# Tuning an antibody Fv against an Aeromicrobium ACT domain-containing protein

Target sequence: MNQQVRPRPAEAGPRAYVVTVSVTANDHGADLLTIASVLHRRGVQVVEADLARPVDGCRVFSATIVSDPARAWTVLRTLENRVDVLGADLFEALDTRVRLAS

Starting Fv: VH: QVQLVQSGSELKKPGASVKVSCKASGYTITNQPMNWVRQAPGQGLEWMGWIFKPMNTATYAQGFTGRFVFSLDTSVSTAYLQISSLKAEDTAVYYCARTQEDDDEGDSTGYAMDVWGQGTTVTVSS VL: DIQMTQSPSTLSASVGDRVTITCRASQSINSFLAWYQQKPGKAPKLLIYKASSLQSGVPSRFSGSGSGTEFTLTISSLQPDDFATYYCQQGLNLPLTFGQGTKLEIK

The predicted pose of the binder on its target:
């Protein structure tokens, strides 16, 4: 596991992340409410979001969030552990033009 | 019982190094950020930064990005703070403090620090 | 960085008094605010998290309120054991920041 890698030093400050989530689609929109509720409860700033149309009973949600790494990781873990989530991914956005939209 | 036990006080000369240990018991040390907090004599609390193993990062407040190094040894459930090239102004009490777990509803508790070590006094004098 | 300003810096009160300490953030921190008590020679102790949630084992005479930029810690009936220094701390953005402290002295 990557636990053998020494921690990289970082200066405190907000970073931009893209979270991508595949969910089972449903007729009542609970998939969107599920994801939005996780983002809201974690206090991340959402810069933009996209919810794709269902394909074969699945939907993909993507969001660009501004957060520290620990809060971003917690968002990922929370989404991954839900029964209606088929998978989730998180990566740091390297485009600094997005991080200060507000 | 969740507990953080720090290594004993240190008396050092300028230019030396010190390594403060913080041993955790009663929980898994890697699941929450481990904070380091400084308190100079007669002064308030100052967040130095934290180490967060799942993202493999050690994050430092400005002013702590040079001579201060956080590390973690999960095999002995111990966090470390190393200060190199000690200066007189490094004289302070150094605390480790764990970030509080999410509440029962899975909501963030706002990075409150719910368990603190007893503190390690580092005195730097000629 | 989010600046946290406490008032008053020092407060003198008698046993049985209702005491209020104020903490102001330089920008909104939602409800991500913690209060700590620190006695001389001891580590800080968490009293309140998420602005108003009482930490387990903390006496119910302590309460917190507020959101956004203005927050208060209230001790409803001051006890001799309550003299200490109190700190607020925001937990929305890194770096985490503390208020400068309020020293509560018992008359």
């Amino acid at each position: 596991m990557n636990q053998q890698v020494r921690p990289r030093p970082a200066e405190a400050g907000p970073r931009a992340y893209v979270v991508t989530v595949s969910v089972t689609a449903n007729d009542h929109g609970a998939d969107l409410l599920t994801i939005a509720s996780v983002l809201h409860r974690r206090g991340v700033q959402v810069v933009e979001a996209d919810l794709a149309r269902p394909v074969d009973g699945c939907r993909v949600f993507s969001a660009t969030i501004v957060s520290d790494p620990a809060r971003a990781w917690t968002v990922l873990r929370t989404l991954e552990n839900r029964v209606d989530v088929l998978g989730a991914d998180l990566f740091e956005a390297l485009d600094t033009r997005v991080r200060l939209a507000s | 019982q969740v507990q953080l036990v720090q290594s004993g006080s240190e008396l050092k000369k300028p230019g030396a190094s010190v390594k403060v240990s913080c041993k955790a018991s009663g929980y898994t040390i890697t699941n929450q950020p481990m904070n380091w907090v400084r308190q100079a004599p007669g002064q308030g609390l100052e967040w130095m930064g934290w180490i967060f193993k799942p993202m493999n990062t050690a994050t430092y407040a400005q002013g702590f990005t040079g001579r201060f190094v956080f590390s973690l040894d999960t095999s002995v459930s111990t966090a470390y703070l190393q200060i190199s090239s000690l200066k007189a102004e490094d004289t302070a009490v150094y605390y480790c403090a764990r970030t509080q777990e999410d509440d029962d509803e899975g909501d963030s508790t706002g990075y409150a620090m719910d368990v603190w070590g007893q503190g390690t006094t580092v005195t730097v004098s000629s | 960085d989010i600046q946290m300003t406490q008032s008053p810096s020092t407060l003198s009160a008698s046993v049985g008094d209702r005491v209020t300490i104020t903490c102001r953030a330089s920008q909104s921190i939602n409800s991500f605010l913690a209060w700590y008590q620190q006695k001389p020679g001891k580590a800080p102790k968490l009293l309140i998290y998420k602005a108003s949630s009482l930490q387990s084992g903390v006496p119910s005479r302590f309460s917190g309120s507020g959101s956004g930029t203005e927050f208060t810690l209230t001790i409803s009936s001051l006890q001799p054991d309550d003299f200490a220094t109190y700190y607020c701390q925001q937990g929305l953005n890194l770096p985490l920041t503390f208020g400068q402290g309020t020293k509560l002295e018992i008359k």

The site on this ACT domain-containing protein combines an N-terminal loop (Gln3 to Gly13), a helical patch at Arg41 and Arg42, and Asp68 with the helix that follows it. Nearby strands supply Tyr17 and Leu90.

All structures and binding effects here are computed, not measured. Numbering is sequential along each chain. Antibody residues are marked VH or VL, and unmarked residues are the target's. Each variant is compared with the baseline, the best design so far.

## 1. VL p.Pro95Gly

Per the model, this mutation probably lowers affinity sharply. VL Pro95 in CDR-L3 packs against Ala12, while the glycine variant has no reliable pose. Trading a rigid ring for a flexible residue may loosen the loop.

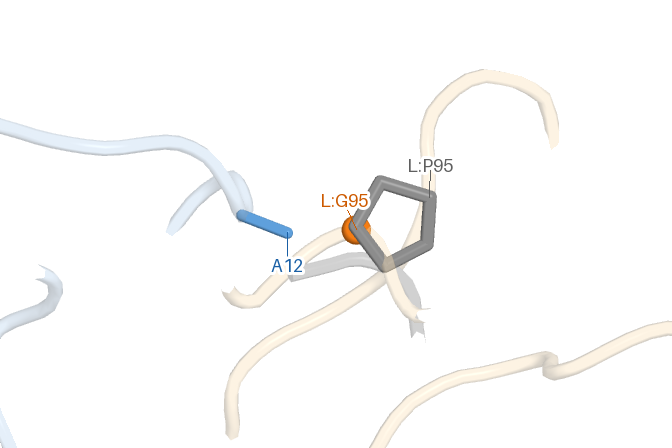
VL p.Pro95Gly near Ala12, with the old side chain gray, the new one orange and target residues blue. Dashes in these pictures mark polar contacts in a single prediction; the text counts only contacts that most of the models share.

## 2. VH p.Lys53Asn/p.Tyr111Leu

The predicted call for this pair is much weaker binding. VH Lys53 in CDR-H2 only grazes Val5, but VH Tyr111 in CDR-H3 packs against and hydrogen-bonds with Asp68 and Arg71. Leucine cannot make those side-chain bonds, a plausible cause, though the paired change and uncertain pose leave it open.

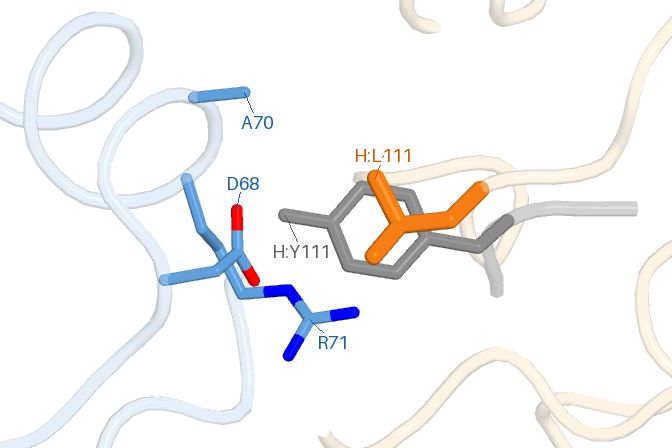
VH p.Tyr111Leu beside Asp68, Ala70 and Arg71.

## 3. VH p.Trp50Phe/p.Met55Pro

With these CDR-H2 mutations, the modelled Fv holds the target far less firmly. VH Trp50 covers Asp68 and Ala70, and VH Met55 nestles among Tyr17, Pro69 and Trp73. No dependable pose remains. Proline could bend the loop and shorten its reach, but neither change is isolated.

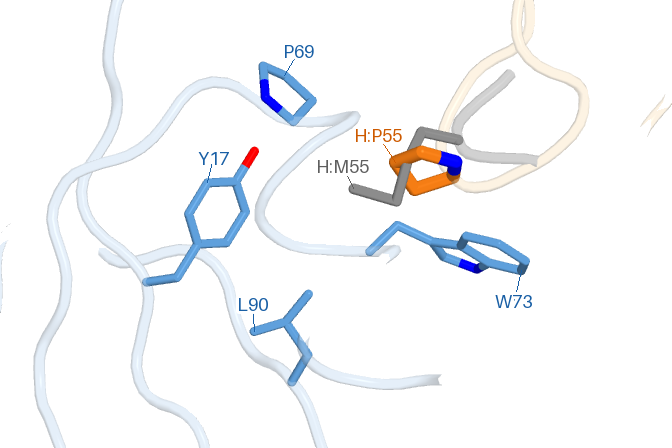
VH p.Met55Pro with Tyr17, Pro69, Trp73 and Leu90.

## 4. VH p.Lys53Ala

The model suggests this leaves affinity about unchanged. Alanine gives up the glancing Val5 contact and makes no lasting one of its own, so the lysine apparently contributes little. The baseline stays.

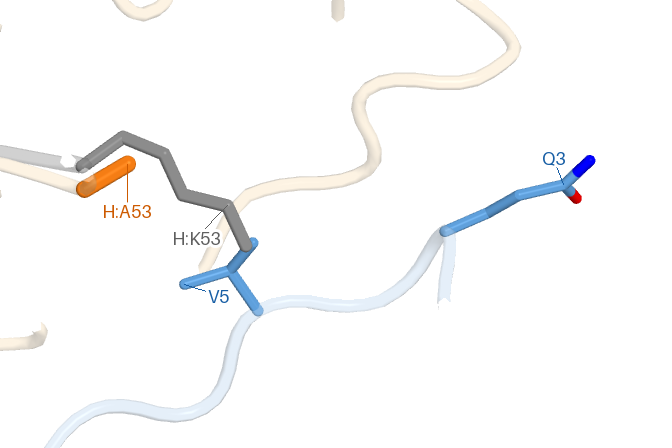
VH p.Lys53Ala near Gln3 and Val5.

## 5. VH p.Pro33Tyr

The prediction here is greatly reduced binding. VH Pro33 in CDR-H1 just brushes Ala70, and the tyrosine variant cannot be placed confidently. A light contact need not mean there is room for a large ring.

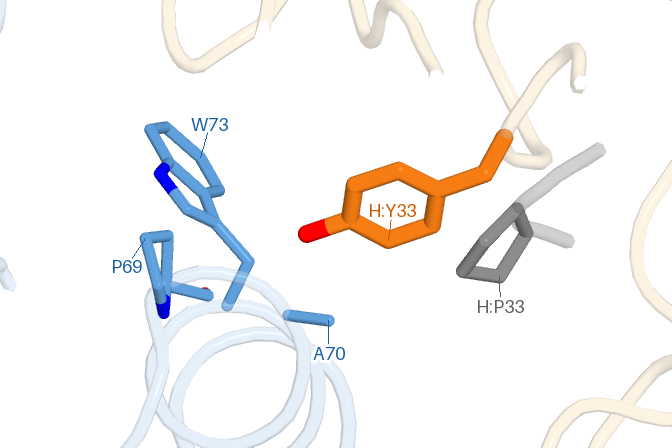
VH p.Pro33Tyr facing Pro69, Ala70 and Trp73.

## 6. VH p.Trp50Ser

With serine, the Fv is expected to hold on about as firmly. This position stops packing on Asp68 and Ala70, while framework VH Trp47 picks up Ala12, perhaps compensating. The big ring looks dispensable, but the mutation is not kept.

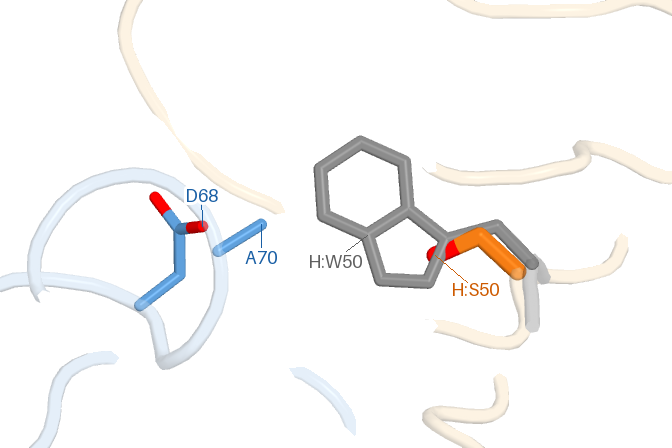
VH p.Trp50Ser beside Asp68 and Ala70.

## 7. VH p.Asn56Gly/p.Tyr111Phe

Per the model, this pair probably costs a great deal of affinity. No convincing pose emerges. Phenylalanine lacks the hydroxyl VH Tyr111 offers to the Asp68/Arg71 patch, and glycine may relax the CDR-H2 backbone where VH Asn56 bonds to Arg8. Either could be responsible.

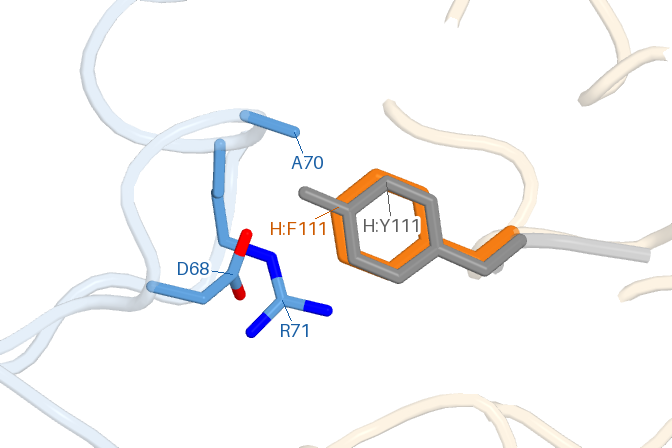
VH p.Tyr111Phe with Asp68, Ala70 and Arg71.

## 8. VH p.Lys53Leu

The predicted call is enhanced binding. Where lysine skims Val5, leucine packs on both Val5 and Pro7. VH Thr57 also gains Pro69, and VH Ser75 gains Gln3. Since alanine is neutral, the benefit probably comes from adding nonpolar surface rather than simply removing charge. This becomes the baseline.

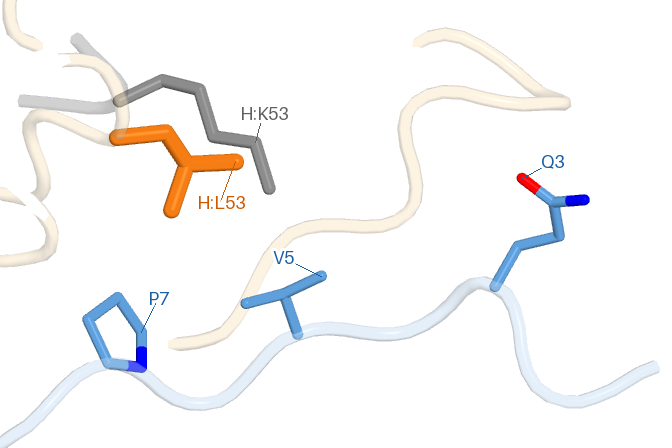
VH p.Lys53Leu alongside Gln3, Val5 and Pro7.

## 9. VL p.Leu94Trp

With tryptophan, the computed hold on the target is much weaker. VL Leu94 in CDR-L3 rests on Asp68, and its replacement yields no trustworthy pose. The indole may be too bulky for this spot.

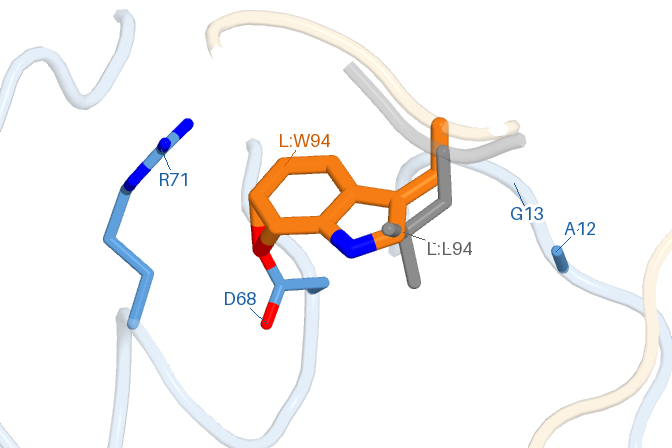
VL p.Leu94Trp near Ala12, Gly13, Asp68 and Arg71.

## 10. VH p.Phe52Leu

The model points to a steep drop in affinity. VH Phe52 in CDR-H2 packs on Ala70 and Trp73, whereas leucine touches Pro69 and Ala70 but misses Trp73. VH Leu53 also loses Pro7, and VH Thr57 loses Pro69. Aromatic packing on Trp73 may seat the whole loop.

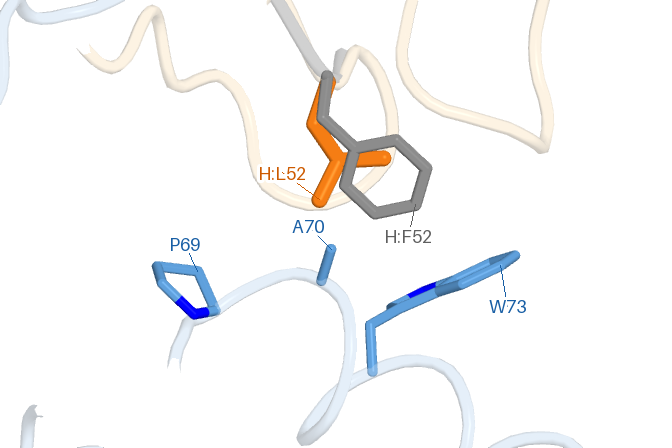
VH p.Phe52Leu against Pro69, Ala70 and Trp73.

## 11. VH p.Phe52Val

Valine is predicted to reduce binding heavily. Shorter than leucine, it presumably cannot bridge Ala70 and Trp73 as the ring does, and the pose becomes uncertain. Hydrophobicity alone seems insufficient.

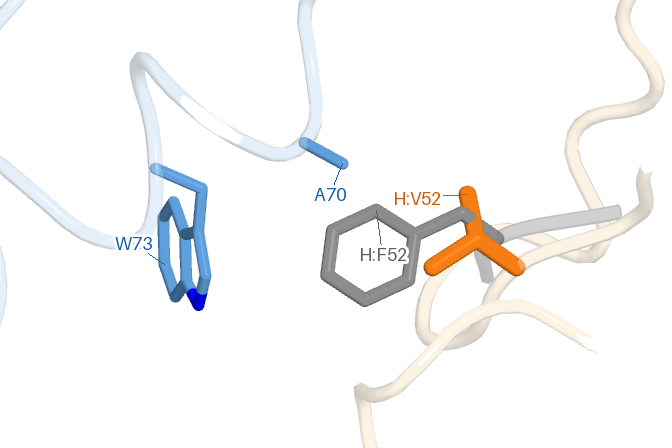
VH p.Phe52Val beside Ala70 and Trp73.

## 12. VH p.Met55Phe / VL p.Leu94Phe

With both mutations, the modelled grip is far weaker. In the baseline, flexible VH Met55 fits among Tyr17, Pro69, Trp73 and Leu90, while VL Leu94 meets Asp68. Rigid rings might crowd either spot, but without a credible pose or single variants, the cause is unresolved.

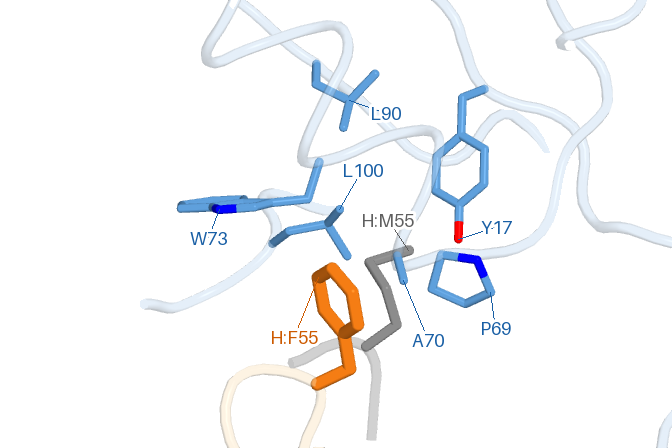
VH p.Met55Phe with Tyr17, Pro69, Trp73 and Leu90.

## 13. VH p.Thr109Asp

Per the model, this probably boosts affinity. VH Thr109 in CDR-H3 has no persistent contact, but aspartate packs on and salt-bridges Arg42 and makes a backbone hydrogen bond to Arg71. An acid suits this basic patch, apparently outweighing the lost bonds from VH Gly106 to Arg42 and VH Asp107 to Arg41. The mutation joins the baseline.

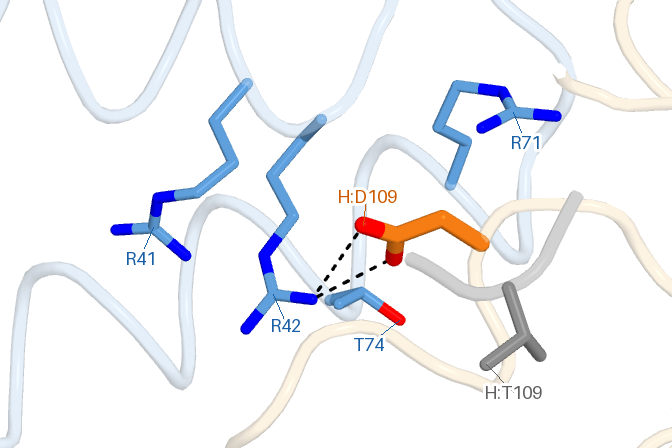
VH p.Thr109Asp among Arg41, Arg42, Arg71 and Thr74.

## 14. VH p.Thr59Leu/p.Tyr111His

The predicted call for the pair is stronger binding. In CDR-H2, VH Thr59 touches only Ala12, while leucine spans nonpolar Ala10, Ala12 and Pro69. VH His111 gives up tyrosine's Ala70 contact but still packs against and hydrogen-bonds with Asp68 and Arg71, as a polar ring can.

Elsewhere, VH Lys19 gains a bond to Gln4, and VH Ala58 loses its backbone pairing with Arg8. Neither mutation can take sole credit, and both carry forward.

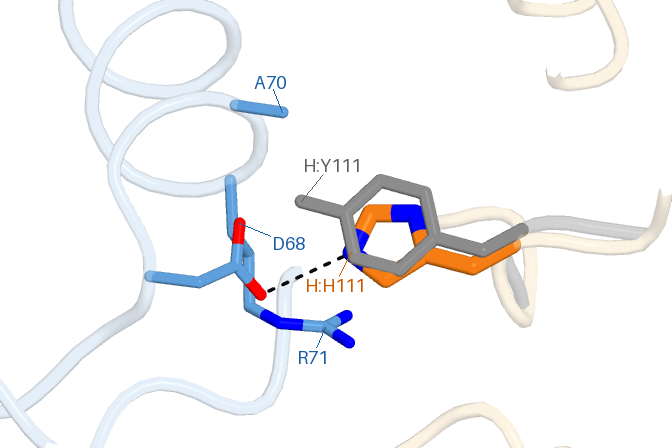
VH p.Tyr111His next to Asp68, Ala70 and Arg71.

## 15. VL p.Leu92Phe

With this mutation, the Fv is predicted to hold about as firmly as before. Both residues bond to Arg71 through the CDR-L3 backbone, which may explain the tolerance. VH His111 loses its Arg71 hydrogen bond, and the baseline keeps leucine.

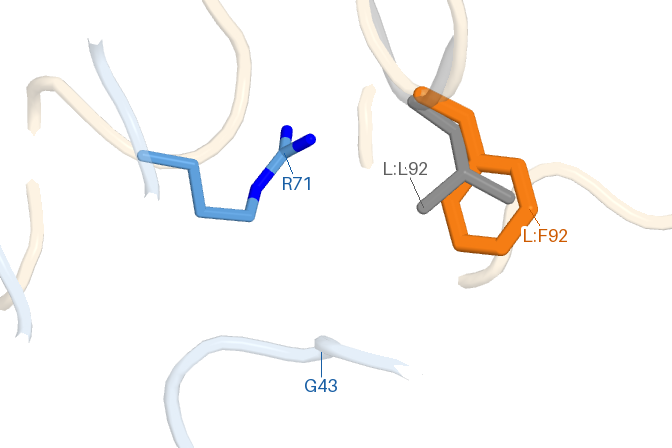
VL p.Leu92Phe near Gly43 and Arg71.

## 16. VH p.Phe52Asp

The model indicates a major loss of affinity. VH Phe52 now lies against Pro69, Ala70 and Trp73, and aspartate gives no reliable pose. It removes the ring and would put a charge against a nonpolar surface.

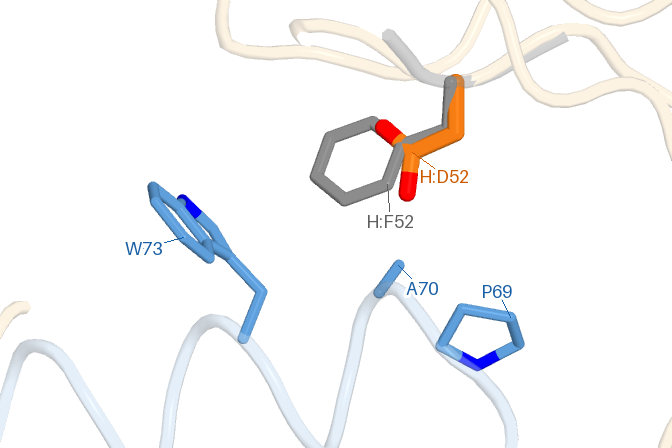
VH p.Phe52Asp laid onto the earlier design's pose, with Pro69, Ala70 and Trp73.

## 17. VH p.Leu59Arg / VL p.Phe32Asn

The predicted call is reduced binding. VH Arg59 retains leucine's packing, hydrogen-bonds to Tyr17 and salt-bridges the target's Glu92, but sits close to positively charged Arg15. In CDR-L1, VL Asn32 swaps packing on Gly43 and Arg71 for a hydrogen bond to Arg71. Repulsion, lost aromatic packing or both may outweigh the new polar bonds.

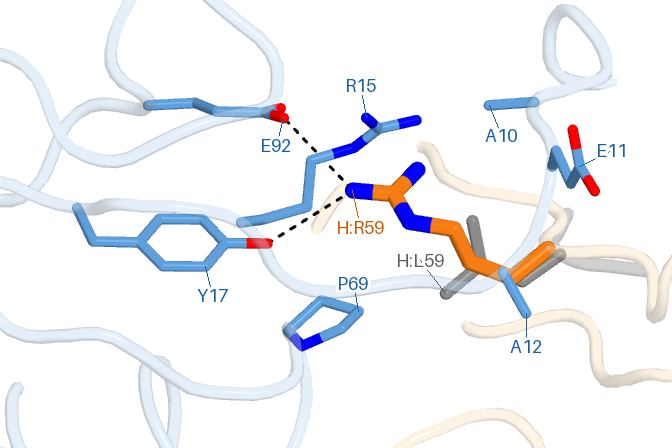
VH p.Leu59Arg with Ala10, Ala12, Arg15, Tyr17, Pro69 and Glu92.

## What this target wants

The best design is variant 14, carrying VH p.Lys53Leu/p.Thr59Leu/p.Thr109Asp/p.Tyr111His. It has a confidently modelled interface and is predicted to bind far better than the start.

Final Fv: VH: QVQLVQSGSELKKPGASVKVSCKASGYTITNQPMNWVRQAPGQGLEWMGWIFLPMNTALYAQGFTGRFVFSLDTSVSTAYLQISSLKAEDTAVYYCARTQEDDDEGDSDGHAMDVWGQGTTVTVSS VL: DIQMTQSPSTLSASVGDRVTITCRASQSINSFLAWYQQKPGKAPKLLIYKASSLQSGVPSRFSGSGSGTEFTLTISSLQPDDFATYYCQQGLNLPLTFGQGTKLEIK

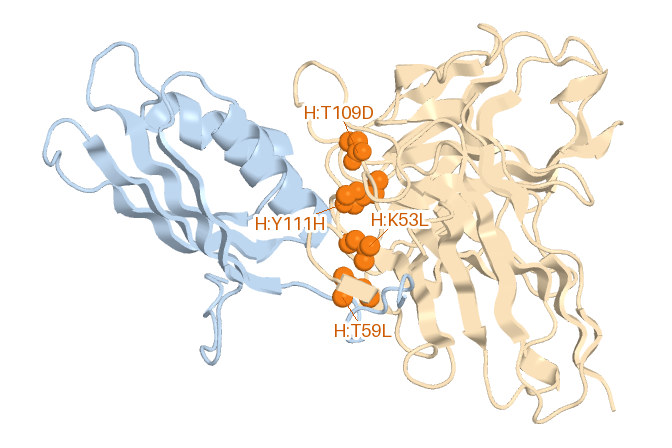
The final complex, with the target pale blue, the Fv pale orange and side chains that differ from the start as orange spheres.

The predictions favor a hydrophobic CDR-H2: aromatic VH Phe52 and flexible VH Met55 against Trp73, VH Leu53 on Val5 and Pro7, and VH Leu59 across Ala10, Ala12 and Pro69. VH Ala58, Tyr60 and Leu72 add backbone pairing with the target's N-terminal loop.

In CDR-H3, they favor a hydrogen-bonding ring at VH 111 for Asp68 and Arg71, and an acid at VH 109. That acid's salt bridge is not evident in the final model, where VH Gly106, Asp107 and Ser108 engage Arg42, so its exact role is uncertain. VL Phe32 and the CDR-L3 backbone also engage Arg71.

The computed results argue against leucine, valine or aspartate at VH 52, large rings at VH 33 or VL 94, and glycine at VL 95. Positive charge near Arg15 is suspect, though tested only in a pair. VH 50 tolerates serine and VL 92 tolerates phenylalanine, with no predicted gain from either.